Reshaping a minibinder against an HK97 gp10 family phage protein

The target was an HK97 gp10 family phage protein from Streptomycetaceae.

Target sequence: MADTEFNARGVRIERFLRSVTRAGQVSIKDGRLQLLTSYGREIDSAPVQSVRASKPWFVDGDQAMATLNGTRYRLTLGQHDAAKPSSSGAASRFLDAVRSARDHVRKG

Starting binder: QRYFFFREDDSPERARRKYRRLARLAARAARRGMSAEDLAEAYEYMYEYRYAYEERYGVPLPQ

Structure prediction before any mutation:
Amino acid sequence: MADTEFNARGVRIERFLRSVTRAGQVSIKDGRLQLLTSYGREIDSAPVQSVRASKPWFVDGDQAMATLNGTRYRLTLGQHDAAKPSSSGAASRFLDAVRSARDHVRKG
Amino acid sequence: QRYFFFREDDSPERARRKYRRLARLAARAARRGMSAEDLAEAYEYMYEYRYAYEERYGVPLPQ
Repeated sequence: MADTEFNARGVRIERFLRSVTRAGQVSIKDGRLQLLTSYGREIDSAPVQSVRASKPWFVDGDQAMATLNGTRYRLTLGQHDAAKPSSSGAASRFLDAVRSARDHVRKG
Repeated sequence: QRYFFFREDDSPERARRKYRRLARLAARAARRGMSAEDLAEAYEYMYEYRYAYEERYGVPLPQ
């Protein structure tokens, strides 16, 4: 998908104070990062250049943090129950996608 | 597993245990010479956790 740079389903999306969705979606497309409910309703979105994304050293490899519009979200991306070790890089792949999308926007 | 996310459906006791585990992990990392930049990541998260705890339960998280 040339115009979709990242998509993940089954993403647990949480913010401090309350859980937002247990099986939402994360999309990076056309220079924007978008968080969606399981029903496809937008939770938040921001230009990818304004998004702060990281994988804190103190969390498991399937989790990442993303800050959109001043709101910090915790994303659990590779959440398979009998979680396969192959999903240990899901957060890294997300972070790489954010970085790649930022580079693409800046160069284009 | 290192799951330190604040959840509104945790009991106050469970929320406190999660925080203490993270605090101990951060203290150990500091003693082992982790960089200030990396430690700040944990401290910022701990600050936000304490804020969420106080909002949820109406009392400060004991330090």

All structures, and all judgments of whether binding rose, fell or held, were computed rather than measured.

The first candidate changed the binder by Phe5→Asn + Glu48→Asp. Phe5, in a loop, had rested against the target's Glu14 and Arg74, while Glu48, in the second helix, touched target Phe16 and formed a salt bridge with Arg72. Predicted affinity was higher, and this became the running best. In a shifted pose, Asn5 hydrogen-bonded to target Asp60 and Arg74, and Asp48 kept its predecessor's partners while adding Leu17. A polar amide and a shorter acid may both have fitted better.

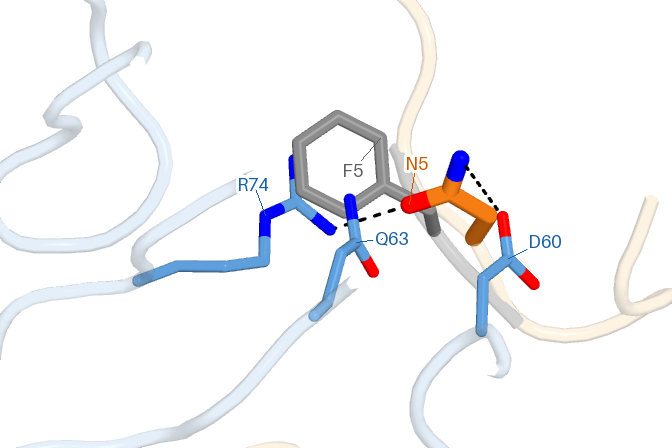
Phe5→Asn near target Asp60, Gln63 and Arg74, with the old binder overlaid on the new pose, the old side chain gray, the new one orange and target residues blue. Here and below, any dashes link polar atoms that lie close in one sampled model; only those that persist from model to model count as bonds in the text.

Next came Glu41→Lys + Glu44→Phe in the second helix. Glu41 had hydrogen-bonded to target Ser54 and touched Pro56, and Glu44 had paired with target Arg52 and lain against Arg72. The candidate was far less likely to bind, by the model, which could not place it reliably. Removing acids and adding a positive charge near target arginines was probably unfavorable.

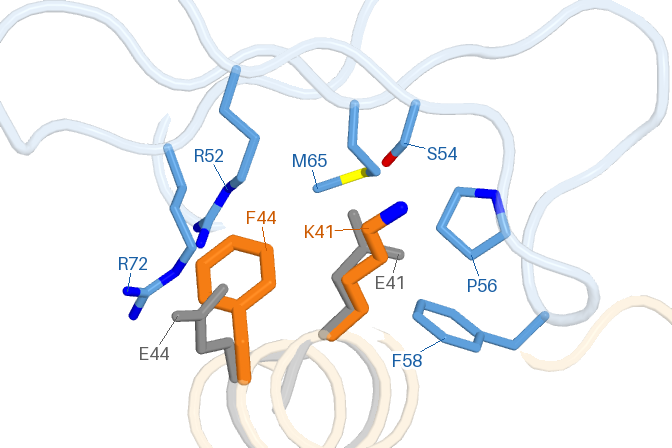
Glu41→Lys + Glu44→Phe overlaid on the earlier pose, near target Arg52, Ser54, Pro56 and Arg72.

Asn5→Tyr + Glu55→Leu replaced the hydrogen-bonding partner of target Asp60 and Arg74, and a second-helix acid paired with target Arg18. Predicted binding was essentially unchanged, so the running best stood. Tyr5 hydrogen-bonded to target Glu14 and leaned on Arg74, while Leu55 still touched Arg18. The new contacts may have offset those lost.

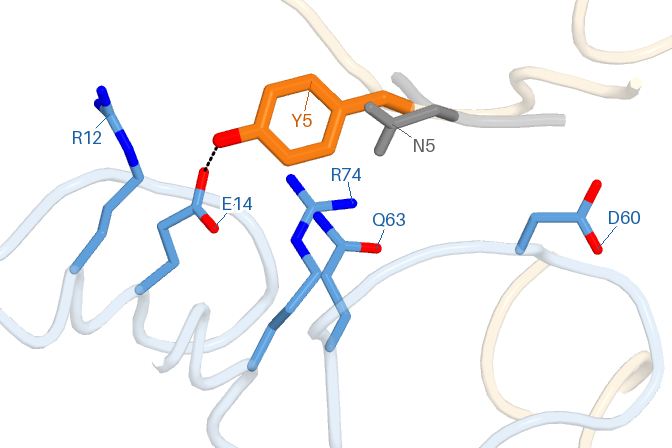
Asn5→Tyr near target Glu14, Asp60 and Arg74.

In Met34→Phe + Glu41→Gln, the outgoing loop methionine had only grazed target Trp57, and the glutamate had contacted target Ser54 and Pro56. Computed binding went up, and both substitutions were carried forward. Phe34 settled against Trp57, and Gln41 stayed on Pro56 without the bond to Ser54. Binder Asp38 also gained contact with Trp57, and binder Tyr49 with target Leu17. An aromatic ring plausibly covered the tryptophan better, though its effect was not tested alone.

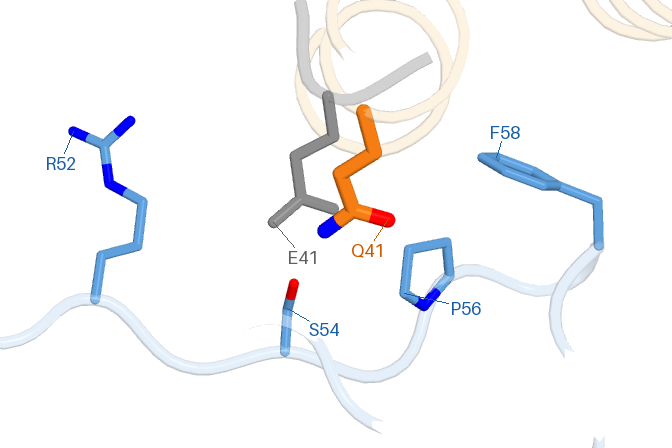
Glu41→Gln near target Ser54, Pro56 and Phe58.

Glu8→Tyr + Glu55→Asp altered a loop acid and a helix acid that both formed salt bridges with target Arg18. Predicted affinity was lower. Tyr8 and Asp55 each touched Arg18, but neither formed a salt bridge. Since losing Glu55 had been tolerated earlier, the loss of Glu8, or of both bridges together, was the likelier cause.

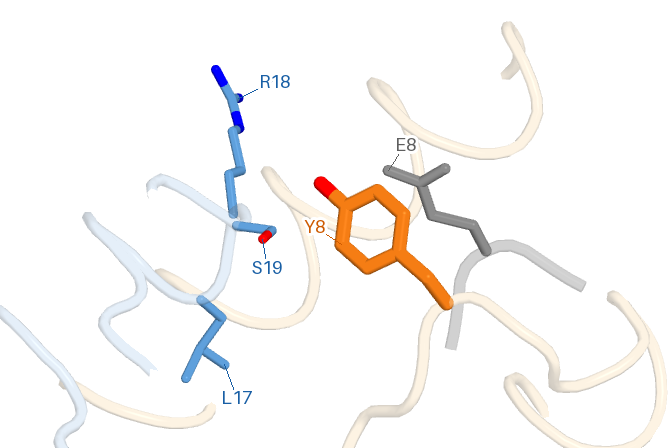
Glu8→Tyr near target Leu17, Arg18 and Ser19.

The next candidate was Phe34→Leu + Ala42→Leu. Phe34 had lain against target Trp57, and Ala42, in the second helix, against Trp57 and Phe58. The pair was predicted to destabilize the complex. The leucines kept those partners, but binder Gln41 lost target Pro56 and binder Tyr49 lost target Leu17. Extra bulk at 42 may have nudged the helix away, or leucine may have been a poor stand-in for the ring at 34.

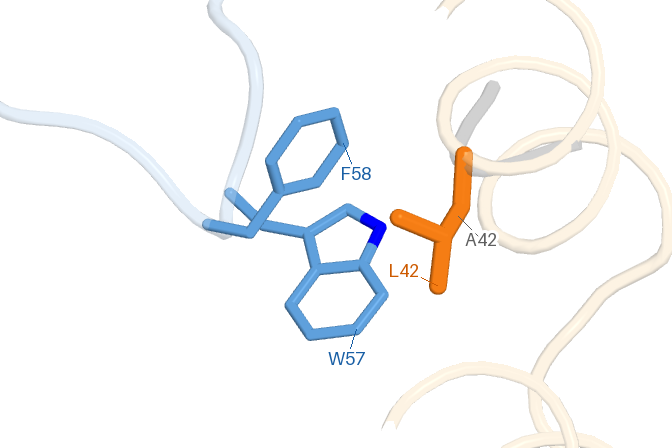
Ala42→Leu beside target Trp57 and Phe58.

Phe34→Met + Asp48→Glu restored two starting residues. Phe34 had contacted target Trp57, and Asp48 had engaged target Phe16, Leu17 and Arg72. Computed binding fell sharply. Met34 still reached Trp57, and Glu48 kept Leu17 and the Arg72 salt bridge but lost Phe16. Binder Asp38 and Gln41 also slipped off target Trp57 and Pro56, respectively. At least one of the reversed substitutions apparently mattered.

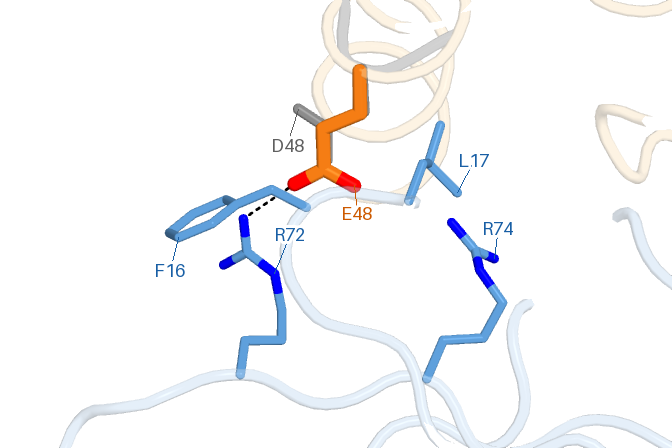
Asp48→Glu near target Phe16, Leu17 and Arg72, with the old binder overlaid on the new pose.

Glu44→Asp + Tyr47→Ala + Ala52→Asp all fell in the second helix. Glu44 had rested on target Arg72, Tyr47 had brushed it, and Ala52 had touched target Arg18. Predicted binding was greatly reduced. Neither Asp44 nor Ala47 held a lasting contact, and Asp52 met target Leu17, which binder Tyr45 and Asp48 lost. The shorter side chains probably fell short of Arg72, and a charge beside a leucine may have added to the cost.

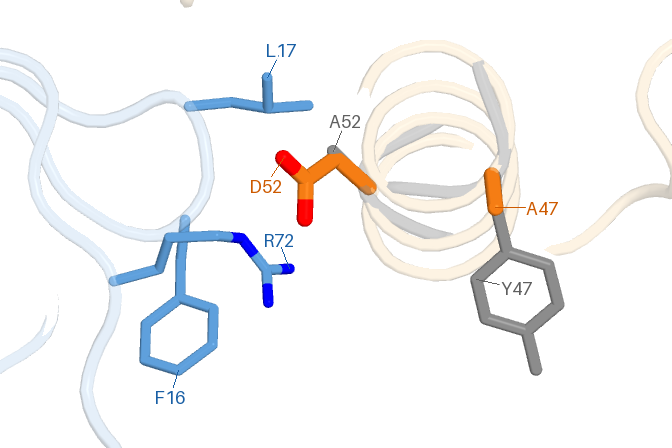
Ala52→Asp and Tyr47→Ala near target Phe16, Leu17 and Arg72, with the old binder overlaid on the new pose.

Phe34→Tyr + Ala42→Gly changed two neighbors of target Trp57, the alanine also touching Phe58. Predicted affinity was much lower, and no dependable pose emerged. Glycine removes a nonpolar methyl group and tends to loosen helices, while tyrosine adds a hydroxyl that is costly to bury. Either could have disturbed this aromatic patch.

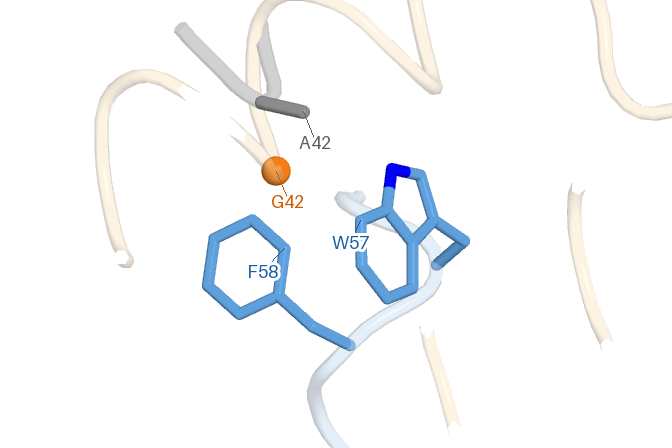
Ala42→Gly beside target Trp57 and Phe58.

Gln1→Asn + Asp38→Val followed. The terminal Gln1 had touched target Asp60, and Asp38, in the second helix, had lain against target Trp57. The model rated this candidate far less likely to bind. Asn1 had no consistent partner, Val38 stayed on Trp57, and binder Asn5 lost its hydrogen bond to target Arg74. Valine is a poor helix former, but the contacts did not explain so large a drop.

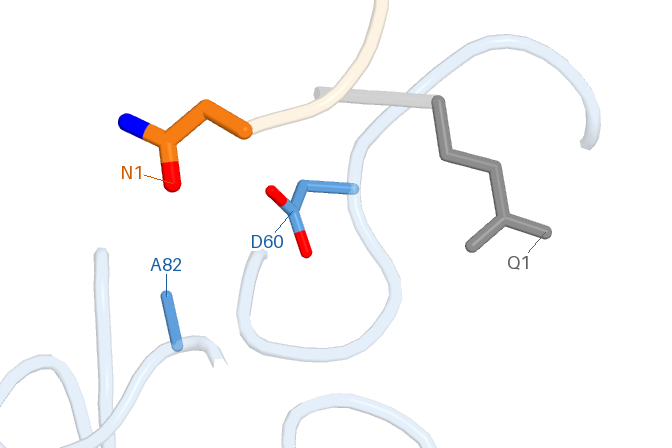
Gln1→Asn near target Asp60 and Ala82, with the old binder overlaid on the new pose.

Tyr45→Val + Asp48→Phe + Ala52→Met ran along one face of the second helix. Tyr45 had spanned target Leu17 and Phe58 and hydrogen-bonded to Arg74. Asp48 had met target Phe16, Leu17 and Arg72, and Ala52 had touched target Arg18. The substitutions were predicted to destabilize the complex severely, leaving its arrangement uncertain. Added hydrophobicity apparently could not replace the tyrosine's reach and the aspartate's charge.

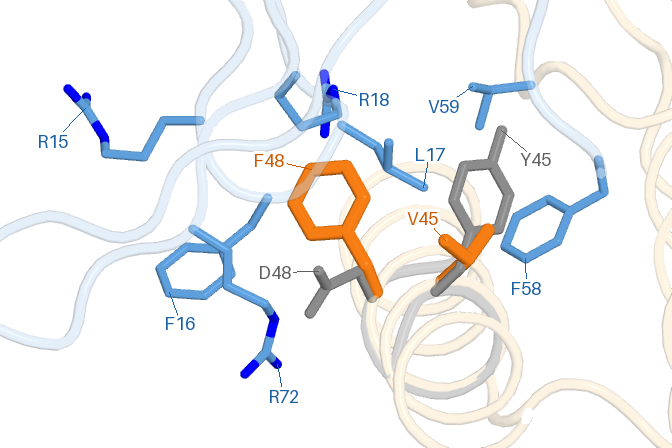
Asp48→Phe and Tyr45→Val overlaid on the earlier pose, near target Phe16, Leu17, Phe58 and Arg72.

In Glu8→Ala + Asp38→Glu + Ala52→Glu, the old Glu8 had been paired with target Arg18, Ala52 had touched that same arginine, and Asp38 had contacted target Trp57. Computed binding went down steeply, with no trustworthy pose to inspect. Losing the Glu8 salt bridge may have contributed, as may crowding at 52.

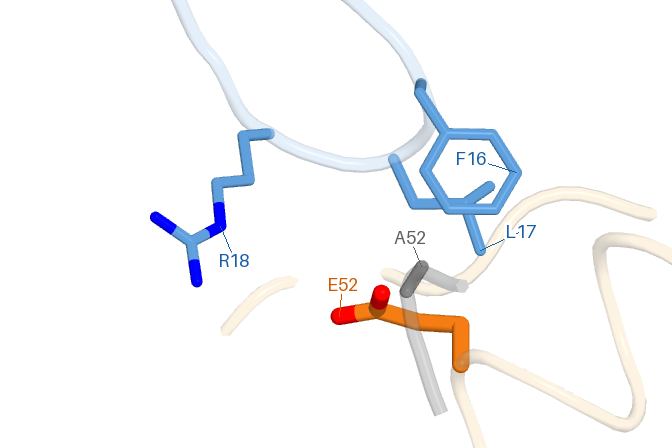
Ala52→Glu near target Phe16, Leu17 and Arg18.

The next candidate combined Leu22→Phe + Asp38→Lys + Glu55→Arg. Leu22, in the first helix, had scarcely reached target Phe58, Asp38 had rested on target Trp57, and Glu55 had paired with target Arg18. Predicted binding was improved, making this the running best. Phe22 pressed against Phe58, and residue 38, now lysine, contacted Trp57 and made a backbone hydrogen bond with it. Binder Phe6 and Tyr51 gained target Leu17 and Phe16, respectively, though binder Tyr45 lost its bond to target Arg74. Arg55 sat near the like-charged Arg18, so better coverage of the target's rings may have outweighed some repulsion.

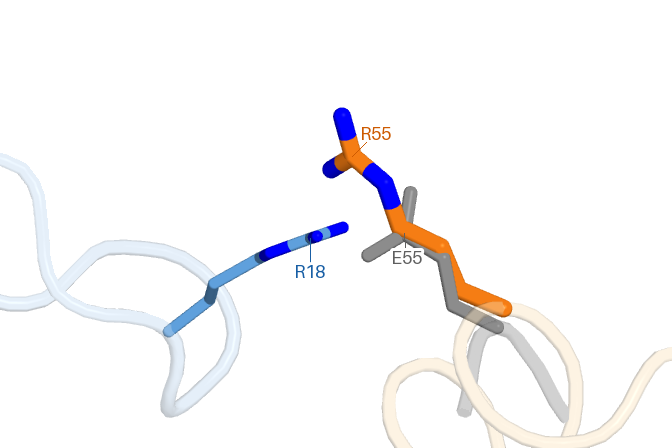
Glu55→Arg beside target Arg18.

Tyr3→Ile + Val59→Thr changed two loop residues that had no stable contact with the target. Predicted affinity was far lower. Ile3 just skimmed target Phe58 and Asp60, and Thr59 remained unengaged. The pose shifted, however, separating binder Glu8 from target Arg18 and binder Tyr45 and Asp48 from target Leu17. Any effect was probably indirect.

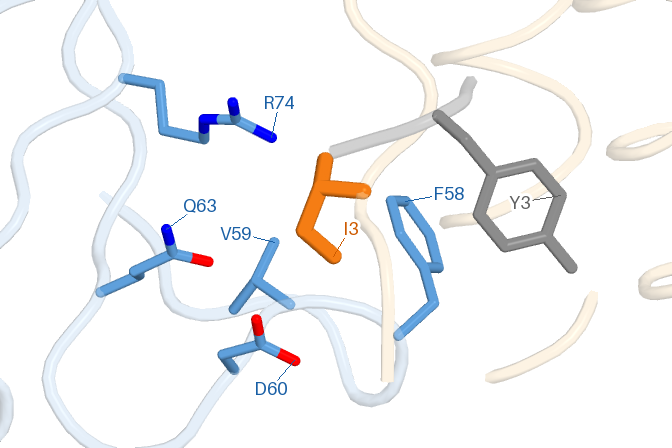
Tyr3→Ile near target Phe58, Asp60 and Gln63, with the old binder overlaid on the new pose.

Tyr3→Ile + Arg56→Leu + Val59→Thr repeated that pair and added a change at a second-helix arginine, which also lacked a regular target partner. Computed binding stayed about level with the running best, which was retained. Leu56 lightly touched target Arg18, and binder Glu8 gained a hydrogen bond to the backbone of target Ser19. Arg56→Leu thus offset the pair's predicted penalty, perhaps by removing a positive charge near Arg18, although it was never tried alone.

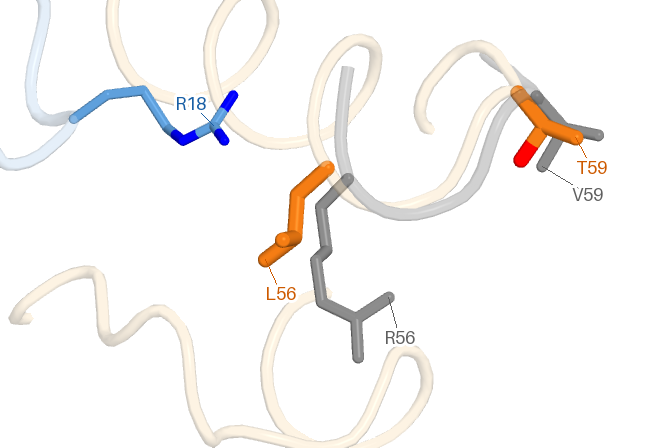
Arg56→Leu and Val59→Thr, shown with target Arg18.

Phe6→Asp + Tyr45→His + Arg55→Lys came next. The loop residue Phe6 had touched target Leu17, Tyr45 had spanned target Leu17 and Phe58, and Arg55 had stood near target Arg18. By the model, binding was much less likely. In a shifted pose, Asp6 only brushed target Ser19, His45 met target Phe16, Phe58 and Met65, and Lys55 had no fixed partner. Binder Asp48 also left Leu17, and binder Glu8 lost its salt bridge. Stripping nonpolar cover from Leu17 probably unseated the binder.

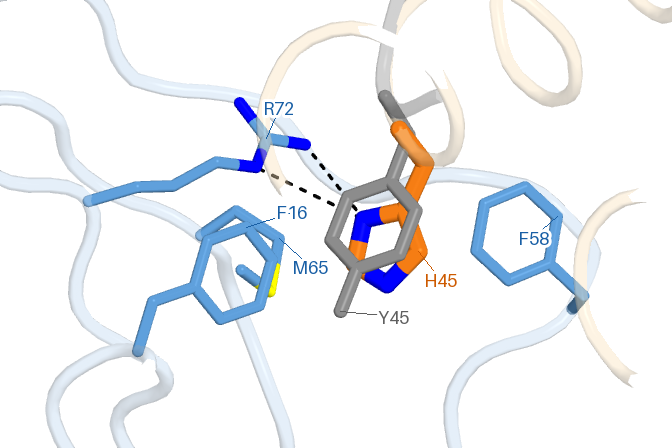
Tyr45→His near target Phe16, Phe58 and Met65, with the old binder overlaid on the new pose.

Arg2→Tyr + Gln41→Glu replaced a loop arginine with no persistent contact and the glutamine resting on target Pro56. Predicted binding was strongly reduced. Tyr2 grazed target Asp60, while Glu41 kept Pro56 and hydrogen-bonded to the backbone of target Trp57. Binder Asp48 again lost target Leu17. The result fitted a preference for a neutral amide at 41, but the contacts did not clearly account for its size.

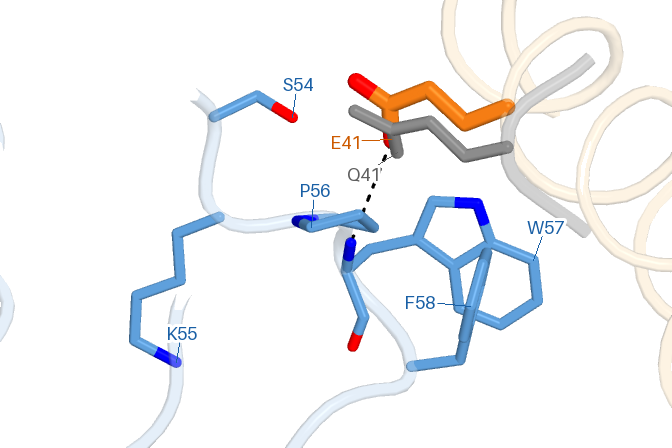
Gln41→Glu near target Ser54, Pro56 and Trp57.

Phe22→Leu + Gln41→His altered the partners of target Phe58 and Pro56, respectively. Computed binding dropped markedly. Leu22 still touched Phe58, but His41 left Pro56 and made only glancing contact with target Ser54, Trp57 and Phe58. Binder Glu8 lost its salt bridge to target Arg18, and binder Tyr49 lost target Leu17. The stiffer histidine or the smaller leucine may have changed how the helices sat.

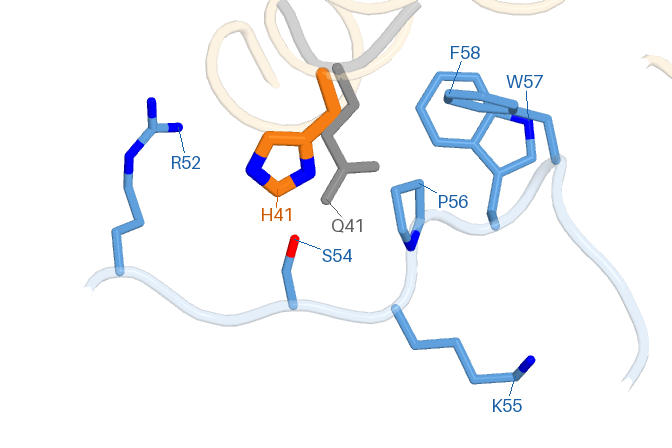
Gln41→His near target Ser54, Pro56, Trp57 and Phe58.

The best design overall carried Phe5→Asn + Leu22→Phe + Met34→Phe + Asp38→Lys + Glu41→Gln + Glu48→Asp + Glu55→Arg. Its predicted affinity was far higher than that of the starting binder, and its interface was modelled with confidence.

Final binder: QRYFNFREDDSPERARRKYRRFARLAARAARRGFSAEKLAQAYEYMYDYRYAYERRYGVPLPQ

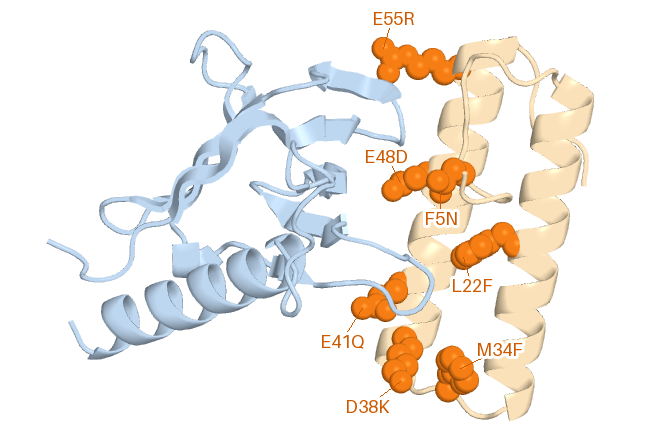
The whole final complex, with the target pale blue, the binder pale orange and the side chains that differ from the start as orange spheres.

The predictions favored a binder that covered two nonpolar loop patches on the target. Around target Pro56, Trp57 and Phe58, they favored binder phenylalanines at 22 and 34, supported by Leu25 and Ala29, with long-chained Lys38, neutral Gln41 and small Ala42. Around target Phe16 and Leu17, they favored the rings of binder Phe6, Tyr45, Tyr49 and Tyr51, with Tyr45 also reaching the first patch. Binder acids met the flanking target arginines: Glu8 paired with Arg18, the short Asp48 paired with Arg72 while touching both Phe16 and Leu17, and Glu44 lay against Arg72. An acid at binder position 55 was dispensable, and Asn5 was not among the final contacts.

The predictions argued against removing the binder's acids at 8, 44 or 48, shrinking Tyr45, exchanging Ala42 for glycine or leucine, enlarging Ala52, or replacing Phe34 or Gln41. Even changes to binder loop residues outside the interface could shift the modelled pose. Because every candidate combined substitutions, these preferences were inferences from groups of changes and did not establish the effect of any residue alone.